Biochemist: How does a binder grip a surface that mixes greasy side chains with exposed backbone, burying the first while finding hydrogen bonds for the second? That is the problem at this site on ArsD, the arsenite efflux transporter metallochaperone from Bacillaceae.

The target sequence is MSKIRIYDPAMCCATGVCGPSVDPELTRVATAIFLLEKKNIDIARYNLGSEPQAFIDERKIQDLLNTKGTEALPAVMVDGEVKLEGRYPTNEEFAQWASIPVSELTKTETKSKGIELL

The starting minibinder, 92 residues long, is GSSDSDRKKFVSNILFKILLRQIKEWAEQYKELKERNKIISKEFREMPRNARKNFQKLLKKFGSKNSKKEKKEFQDIFKEFLKDIEKDDEEN

Computed backbone of the complex, before any changes:
Amino acid sequence: MSKIRIYDPAMCCATGVCGPSVDPELTRVATAIFLLEKKNIDIARYNLGSEPQAFIDERKIQDLLNTKGTEALPAVMVDGEVKLEGRYPTNEEFAQWASIPVSELTKTETKSKGIELL
Amino acid sequence: GSSDSDRKKFVSNILFKILLRQIKEWAEQYKELKERNKIISKEFREMPRNARKNFQKLLKKFGSKNSKKEKKEFQDIFKEFLKDIEKDDEEN
Repeated sequence: MSKIRIYDPAMCCATGVCGPSVDPELTRVATAIFLLEKKNIDIARYNLGSEPQAFIDERKIQDLLNTKGTEALPAVMVDGEVKLEGRYPTNEEFAQWASIPVSELTKTETKSKGIELL
Repeated sequence: GSSDSDRKKFVSNILFKILLRQIKEWAEQYKELKERNKIISKEFREMPRNARKNFQKLLKKFGSKNSKKEKKEFQDIFKEFLKDIEKDDEEN
């Protein structure tokens, strides 16, 4: 089972709804992480502003930031290797790393009346 | 070993610069929201203060003999960037 670690910039709203407008990319990522956690995937998310210790505890993140600075964040590690820098994973990438069908990440949290699928 | 010195340099030279750039961008967004009378969440307003507090704690843990000077420098720079928030928080 893959170990996924996401390293957010400091001023990142993890929900996607606390900034000047709703950020659909951040909302999608938050939903994917929530669904992966519910499936007991080993995934964790660290914010530079609230959890800077995680950034100094991981040498590959230190090396990345020494080289790239702010352009490196967000960064994603999978199984101890940096797989992404400067962007969040797609749902396809999350699904591949977690070994699940991508359809498991496109489900809504609750069914709305009159809608069968999303 | 030397890992604490490496962490200190990383915190003070790399993470601090990244944080300052992100606070500056946050401050521009905050100003725009205020000028447009948009609702600003408590979580958004507190982001730079939380970041400052957490970085100050790290400097304490990984400080060298010169950490007092570095800590004051961090405090002065953050105070400059956060002035507008602190003015807005008086009575608002």

Structural biologist: Two binder helices lie across the target's helices and a cysteine-bearing loop. All structures and binding changes here are computed, with nothing measured at the bench. Each trial makes substitutions in the best binder so far, the parent.

Biochemist: What does N50→T do in the second helix?

Structural biologist: Predicted binding is essentially unchanged, so the parent stays. Asparagine only grazes target G49, and threonine grazes G49 and S50, which suggests a peripheral position.

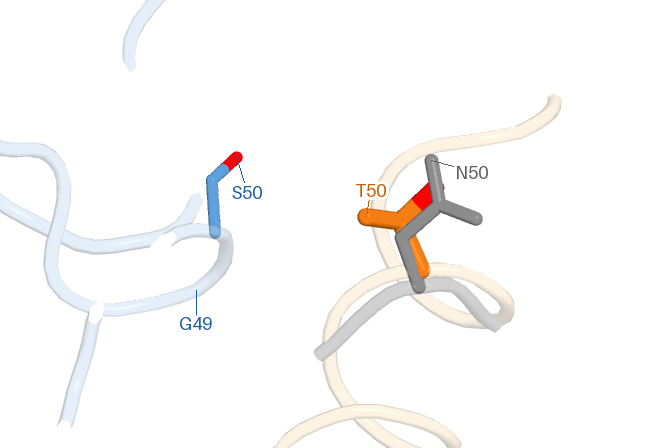
N50→T beside target G49 and S50, with the old side chain gray, the new one orange and target residues blue. Throughout, dashed lines are the polar contacts of just the one model drawn; the text counts only contacts that most of the models share.

Biochemist: And R21→T with P48→W?

Structural biologist: Computed binding goes down. Threonine loses the arginine's contact with target T70 and its salt bridge to E71, while tryptophan rests on target M11 as proline does. The shorter reach at 21 is a plausible cost, but either substitution could be responsible.

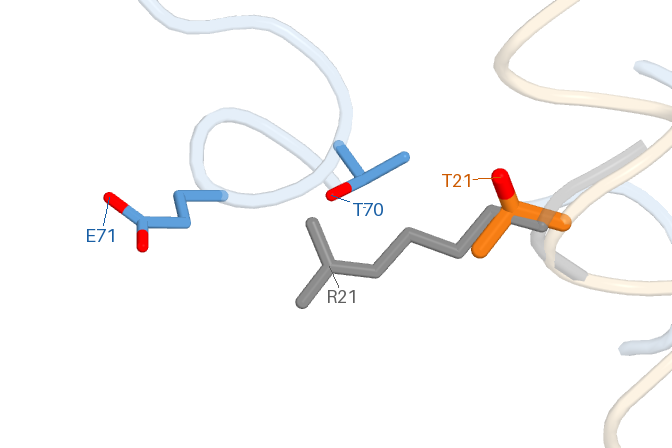
R21→T with target T70 and E71.

Biochemist: What about K8→M with F62→I?

Structural biologist: Predicted affinity increases, and this becomes the parent. Methionine settles against target I56, whereas lysine has no lasting contact. Binder positions 62 and 11 both let go of I56. A flexible nonpolar chain may suit that isoleucine, though this trial cannot divide the credit.

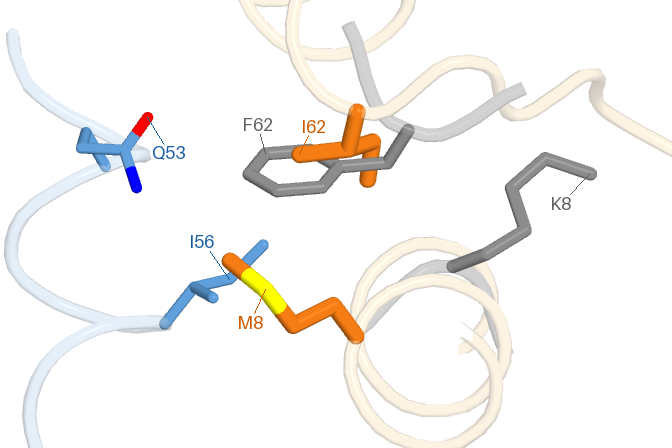
K8→M and F62→I near target Q53 and I56.

Biochemist: How does R21→H fare?

Structural biologist: It comes out about level in the prediction and is not kept. In this parent, arginine lies against target T70 without the salt bridge, and histidine makes the same contact.

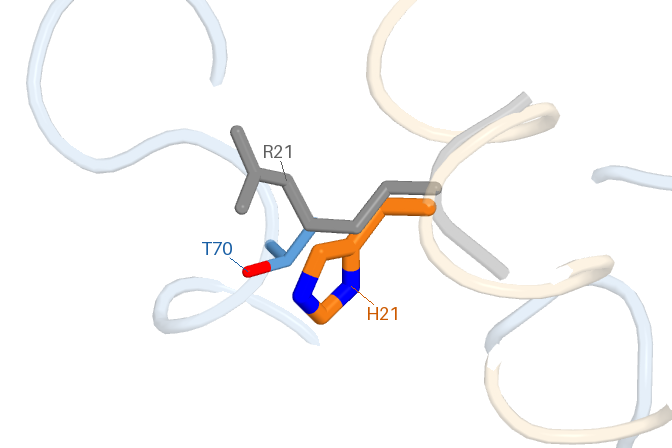
R21→H beside target T70.

Biochemist: Suppose S12→L, L19→F and M47→D come together?

Structural biologist: Predicted binding is sharply reduced, and the binder cannot be placed reliably. In the parent, S12 skims target I56, L19 skims target A10 and M11, and M47 nestles against target M11 and C13. Burying aspartate's charge there is probably costly, although the two enlarged side chains could also crowd the interface.

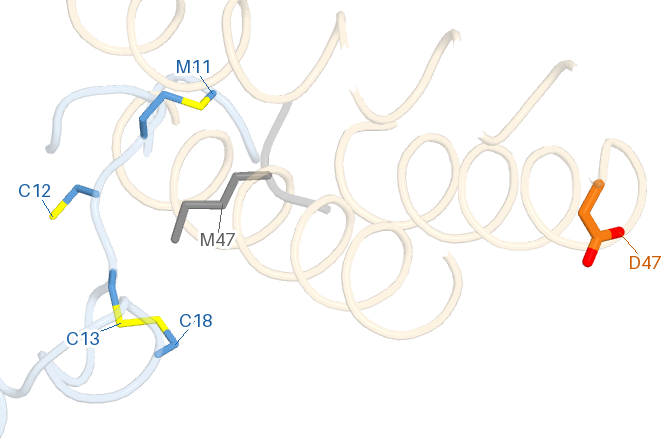
M47→D laid onto the parent's pose, with target M11, C12, C13 and C18.

Biochemist: And W26→L, L33→D and M47→V?

Structural biologist: Predicted affinity is far lower, with no dependable arrangement of the complex. The parent's W26 and M47 both touch target M11, and its L33 meets target P20. Shrinking two nonpolar side chains and charging a third plausibly strips the cover from this loop.

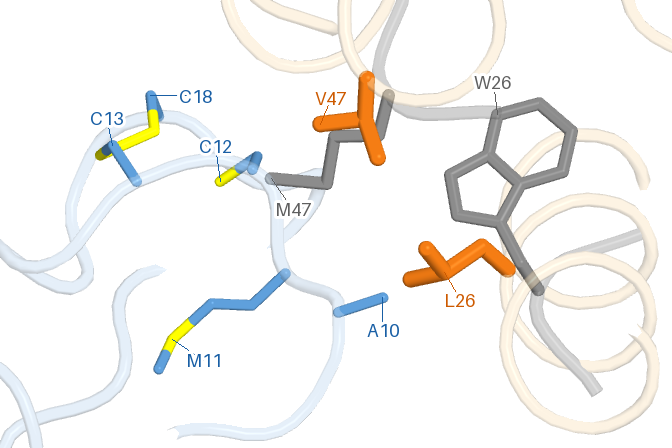
M47→V and W26→L with target A10, M11, C12, C13 and C18.

Biochemist: What happens with L15→E and P48→I?

Structural biologist: Computed binding drops steeply, leaving the new contacts uncertain. Binder L15 sits against target L48, F55 and I56, a greasy patch likely to be a poor home for glutamate. Replacing the proline that touches target M11 may contribute.

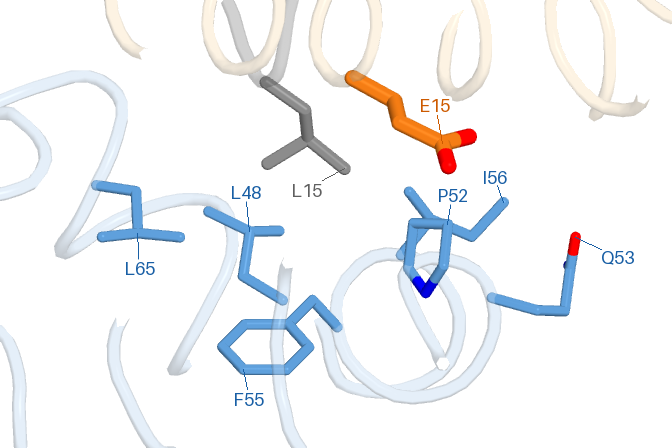
L15→E among target residues including L48, F55 and I56.

Biochemist: How about R21→M with A51→P?

Structural biologist: That pair comes out far behind in the prediction, with no trustworthy placement. The parent's R21 touches target T70, and its A51 lies against target G49. Proline lacks the amide hydrogen a helix uses, so it may distort the second helix, though its effect is not isolated.

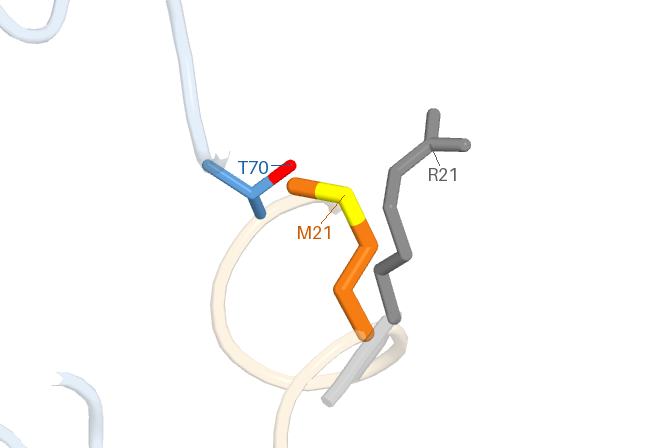
R21→M laid onto the parent's pose beside target T70.

Biochemist: And R7→K with L15→P?

Structural biologist: Predicted affinity decreases greatly, and the geometry is again unresolved. The parent's R7 makes a hydrogen bond to target Q62 and a salt bridge to D63, which lysine might not reproduce. Proline at 15 removes leucine's nonpolar bulk and could also kink the first helix.

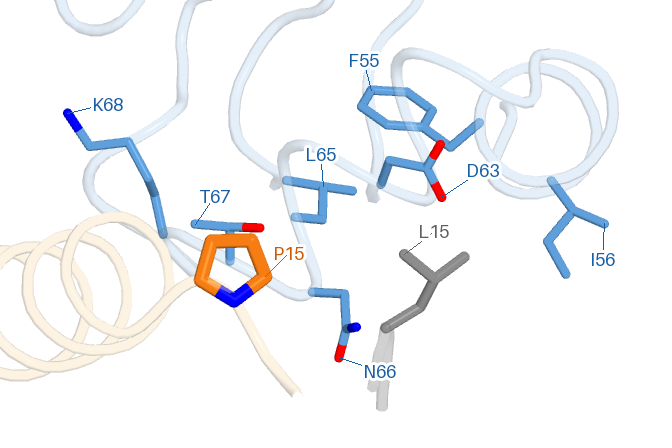
L15→P laid onto the parent's pose, with target residues including F55, I56 and L65.

Biochemist: What does Q22→E do alone?

Structural biologist: Predicted binding is improved, giving a new parent. Glutamine touches target P9 and hydrogen-bonds to the A10 backbone. Glutamate keeps both interactions, fits against target A10 and M11, and adds a hydrogen bond to the M11 backbone. Both carboxylate oxygens can accept hydrogen bonds, which probably suits this loop's backbone NH groups.

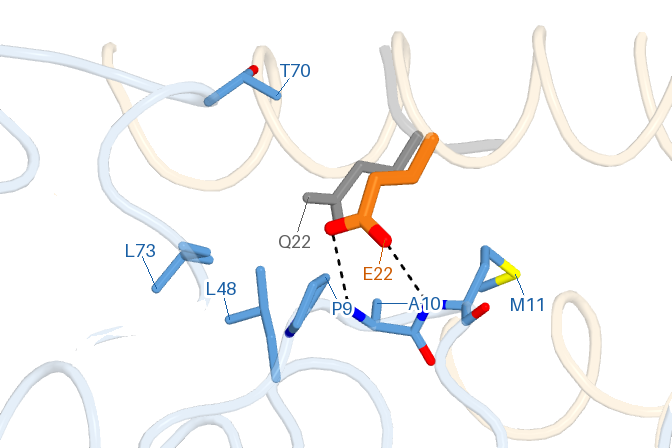
Q22→E with target residues including P9, A10 and M11.

Biochemist: And E43→W?

Structural biologist: Computed binding goes down sharply, and no convincing complex emerges. The glutamate lies against target C18. An indole may be too bulky there, or the charge may matter, but there are no reliable new contacts to settle it.

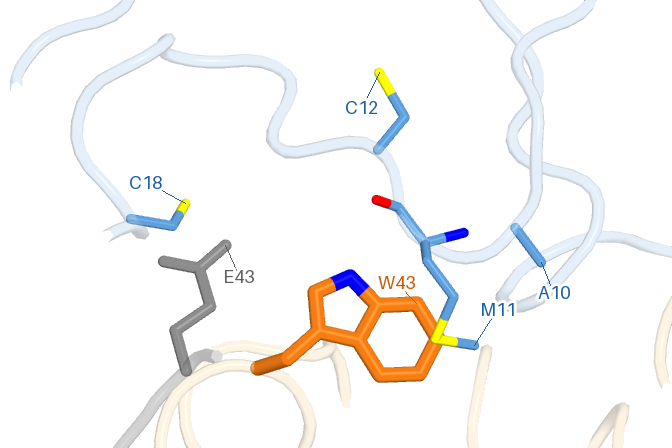
E43→W laid onto the parent's pose, with target A10, M11, C12 and C18.

Biochemist: What about R21→H, S41→W and P48→L?

Structural biologist: Predicted affinity is much lower, with the binder's position in doubt. This parent's R21 pairs with target E71, its S41 hydrogen-bonds to the target C18 backbone, and its P48 touches target M11. Histidine's earlier neutrality points toward the other substitutions, perhaps tryptophan displacing a small hydrogen-bonding group, although this time there is a salt bridge to lose.

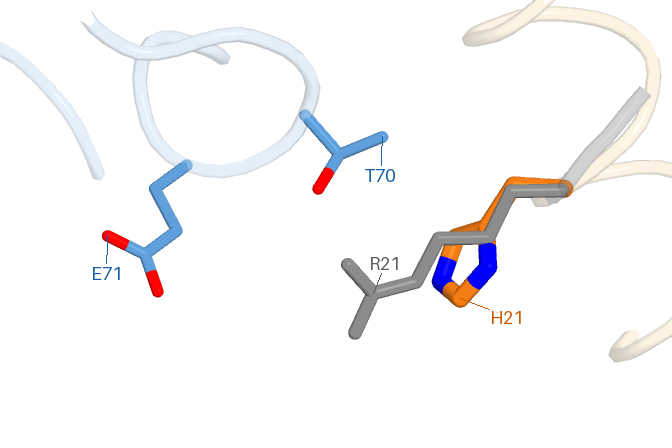
R21→H with target T70 and E71.

Biochemist: How does L15→I compare?

Structural biologist: Predicted binding is about the same, and leucine stays. Isoleucine keeps the contact with target L48 and adds I56. Meanwhile binder R7 gains a salt bridge to target D63, while binder F10 loses target I56, Q62 and L65, so gains and losses may cancel.

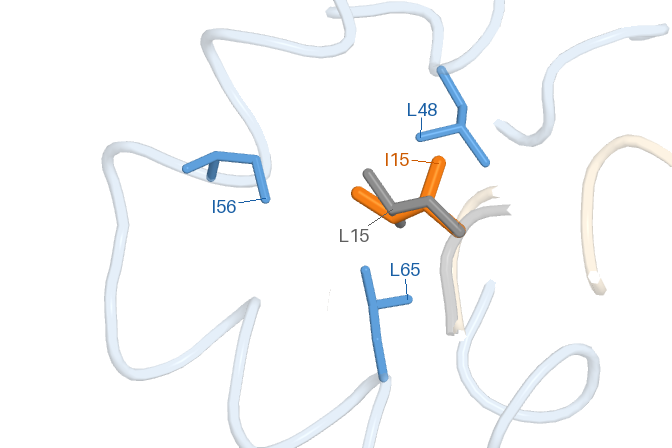
L15→I with target L48, I56 and L65.

Biochemist: And E28→R, N54→S and I62→Y together?

Structural biologist: They come out ahead in the prediction, and all are carried forward. Serine retains asparagine's contacts with target S50 and P52 and its hydrogen bond to the G49 backbone, adding one to the S50 backbone. Tyrosine hydrogen-bonds to target Q53, where isoleucine merely brushes I56. Position 28 has no stable target contact either way. The new hydrogen bonds are a reasonable explanation, but no substitution is tested separately.

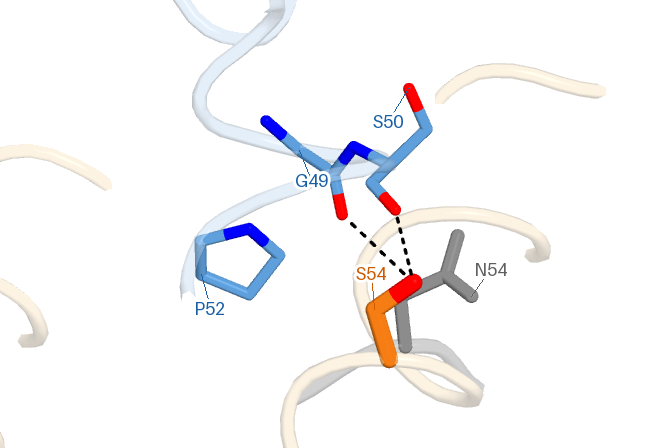
N54→S with target G49, S50 and P52.

Biochemist: What does L15→I do in this parent?

Structural biologist: Here predicted affinity decreases. Both isomers touch target L48 and I56, but binder P48, A51 and F55 lose their respective contacts with target M11, G49 and L48. Branching nearer the backbone may shift how the helices sit, at a cost that depends on the surrounding sequence.

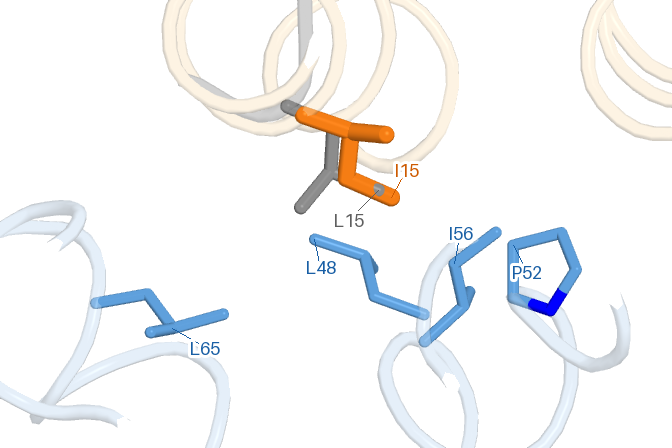
L15→I with target L48, P52, I56 and L65.

Biochemist: And V11→M, L15→I and M47→H?

Structural biologist: Predicted binding is greatly reduced. Binder residue 11 moves from target I56 to Q62, and binder R7 and F10 also lose I56, though M8 gains it. Residue 15 keeps its partners. Histidine retains target M11 and C13 and even adds a hydrogen bond to the C12 backbone. The rearrangement along the first helix may outweigh that gain.

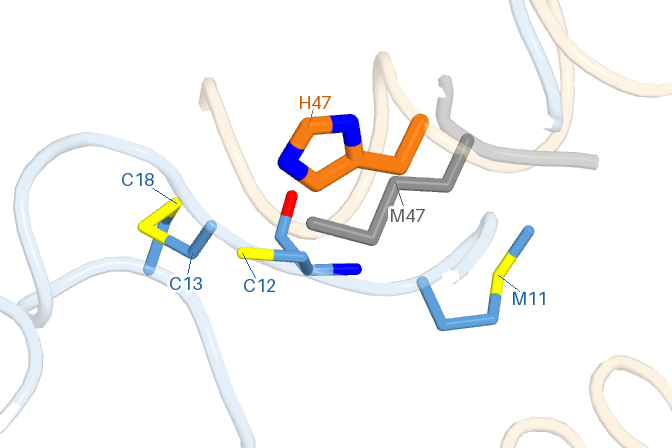
M47→H with target M11, C12, C13 and C18.

Biochemist: What about I18→M with A51→L?

Structural biologist: Computed binding falls a long way. Methionine keeps target L65 and T70 but loses isoleucine's contacts with L48 and G69. Leucine still meets target G49, while binder E22 loses target P9 and its hydrogen bond to A10. Extra bulk against glycine may prop the interface open, though either substitution could be the cause.

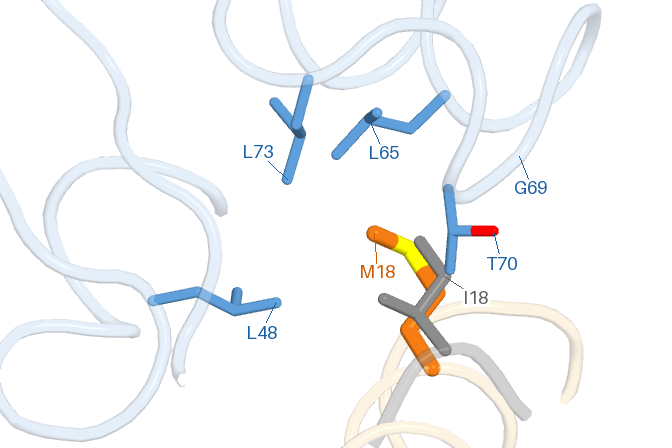
I18→M with target L48, L65, G69, T70 and L73.

Biochemist: What does the reversal M8→K do?

Structural biologist: Predicted affinity is far lower. Neither side chain holds a steady target contact in this background, and the only loss is binder E22 resting against target M11. The contacts do not explain so large an effect.

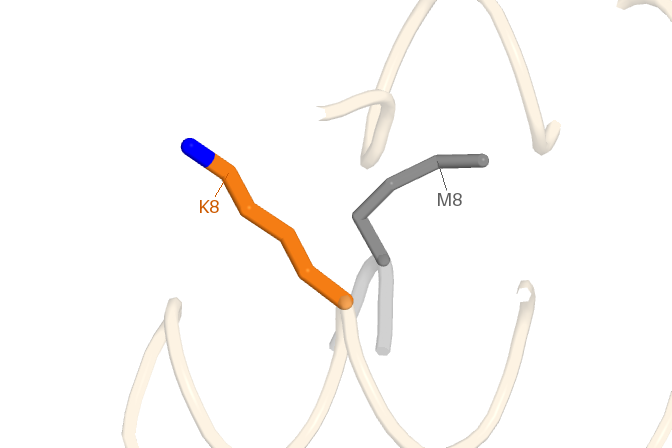
M8→K, with no target residue near enough to draw.

Biochemist: And M8→K combined with S12→A?

Structural biologist: It comes out behind the parent in the prediction, though less severely. Lysine now touches target I56 and alanine grazes it, where neither predecessor has a lasting contact. Binder R7 and F10 lose I56, and R7 pairs with target D63. Alanine may partly compensate, perhaps by favoring the helix.

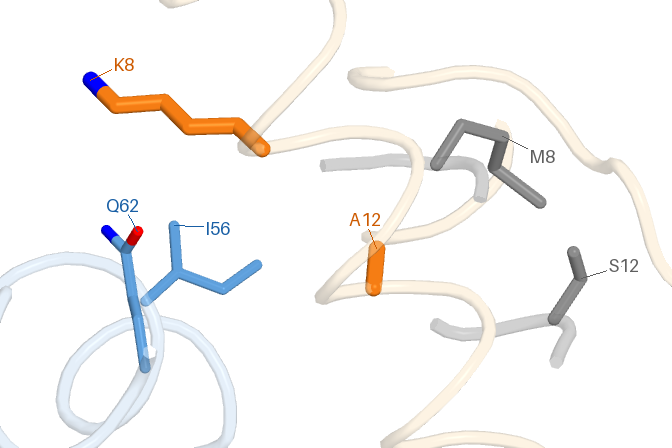
M8→K and S12→A near target I56 and Q62, with the parent laid onto the new pose.

Biochemist: Which design is best overall?

Structural biologist: The one carrying K8→M, Q22→E, E28→R, N54→S and F62→Y, the last by way of isoleucine. Its predicted binding is far better than the starting design's, and its interface is modelled with confidence.

Its sequence is GSSDSDRMKFVSNILFKILLREIKEWARQYKELKERNKIISKEFREMPRNARKSFQKLLKKYGSKNSKKEKKEFQDIFKEFLKDIEKDDEEN

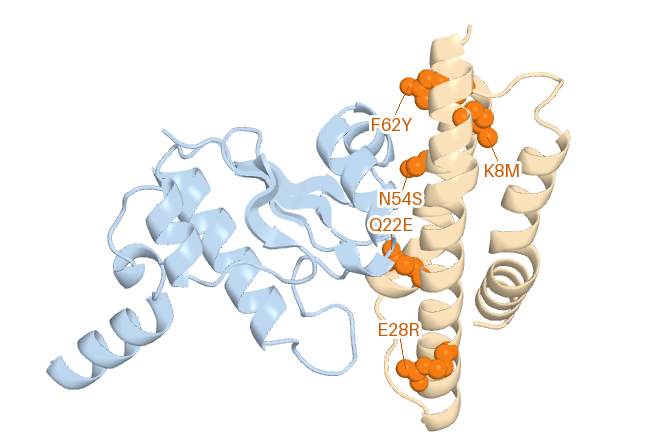
The final complex, with the target pale blue, the binder pale orange and side chains that differ from the start as orange spheres.

Biochemist: So what does this target want from a binder?

Structural biologist: The predictions favor a nonpolar ridge of binder F10, V11, I14, L15 and I18 over target L48, I56 and L65, supported by binder F55 and L58. They also favor nonpolar cover for target M11 from binder W26, M47 and P48, though those are only changed in combinations. Among polar contacts, the clearest preference is glutamate at 22 for the target A10 and M11 backbone. The best design also offers serines at 41 and 54 to target backbone, and tyrosine at 62 to target Q53.

Methionine is preferred to lysine at 8, for unclear reasons, and isoleucine at 15 is neutral at best. The predictions argue against tryptophan at 43 and, less directly, against acidic residues on the greasy patches, new prolines within the helices, and bulk at 41 or 51.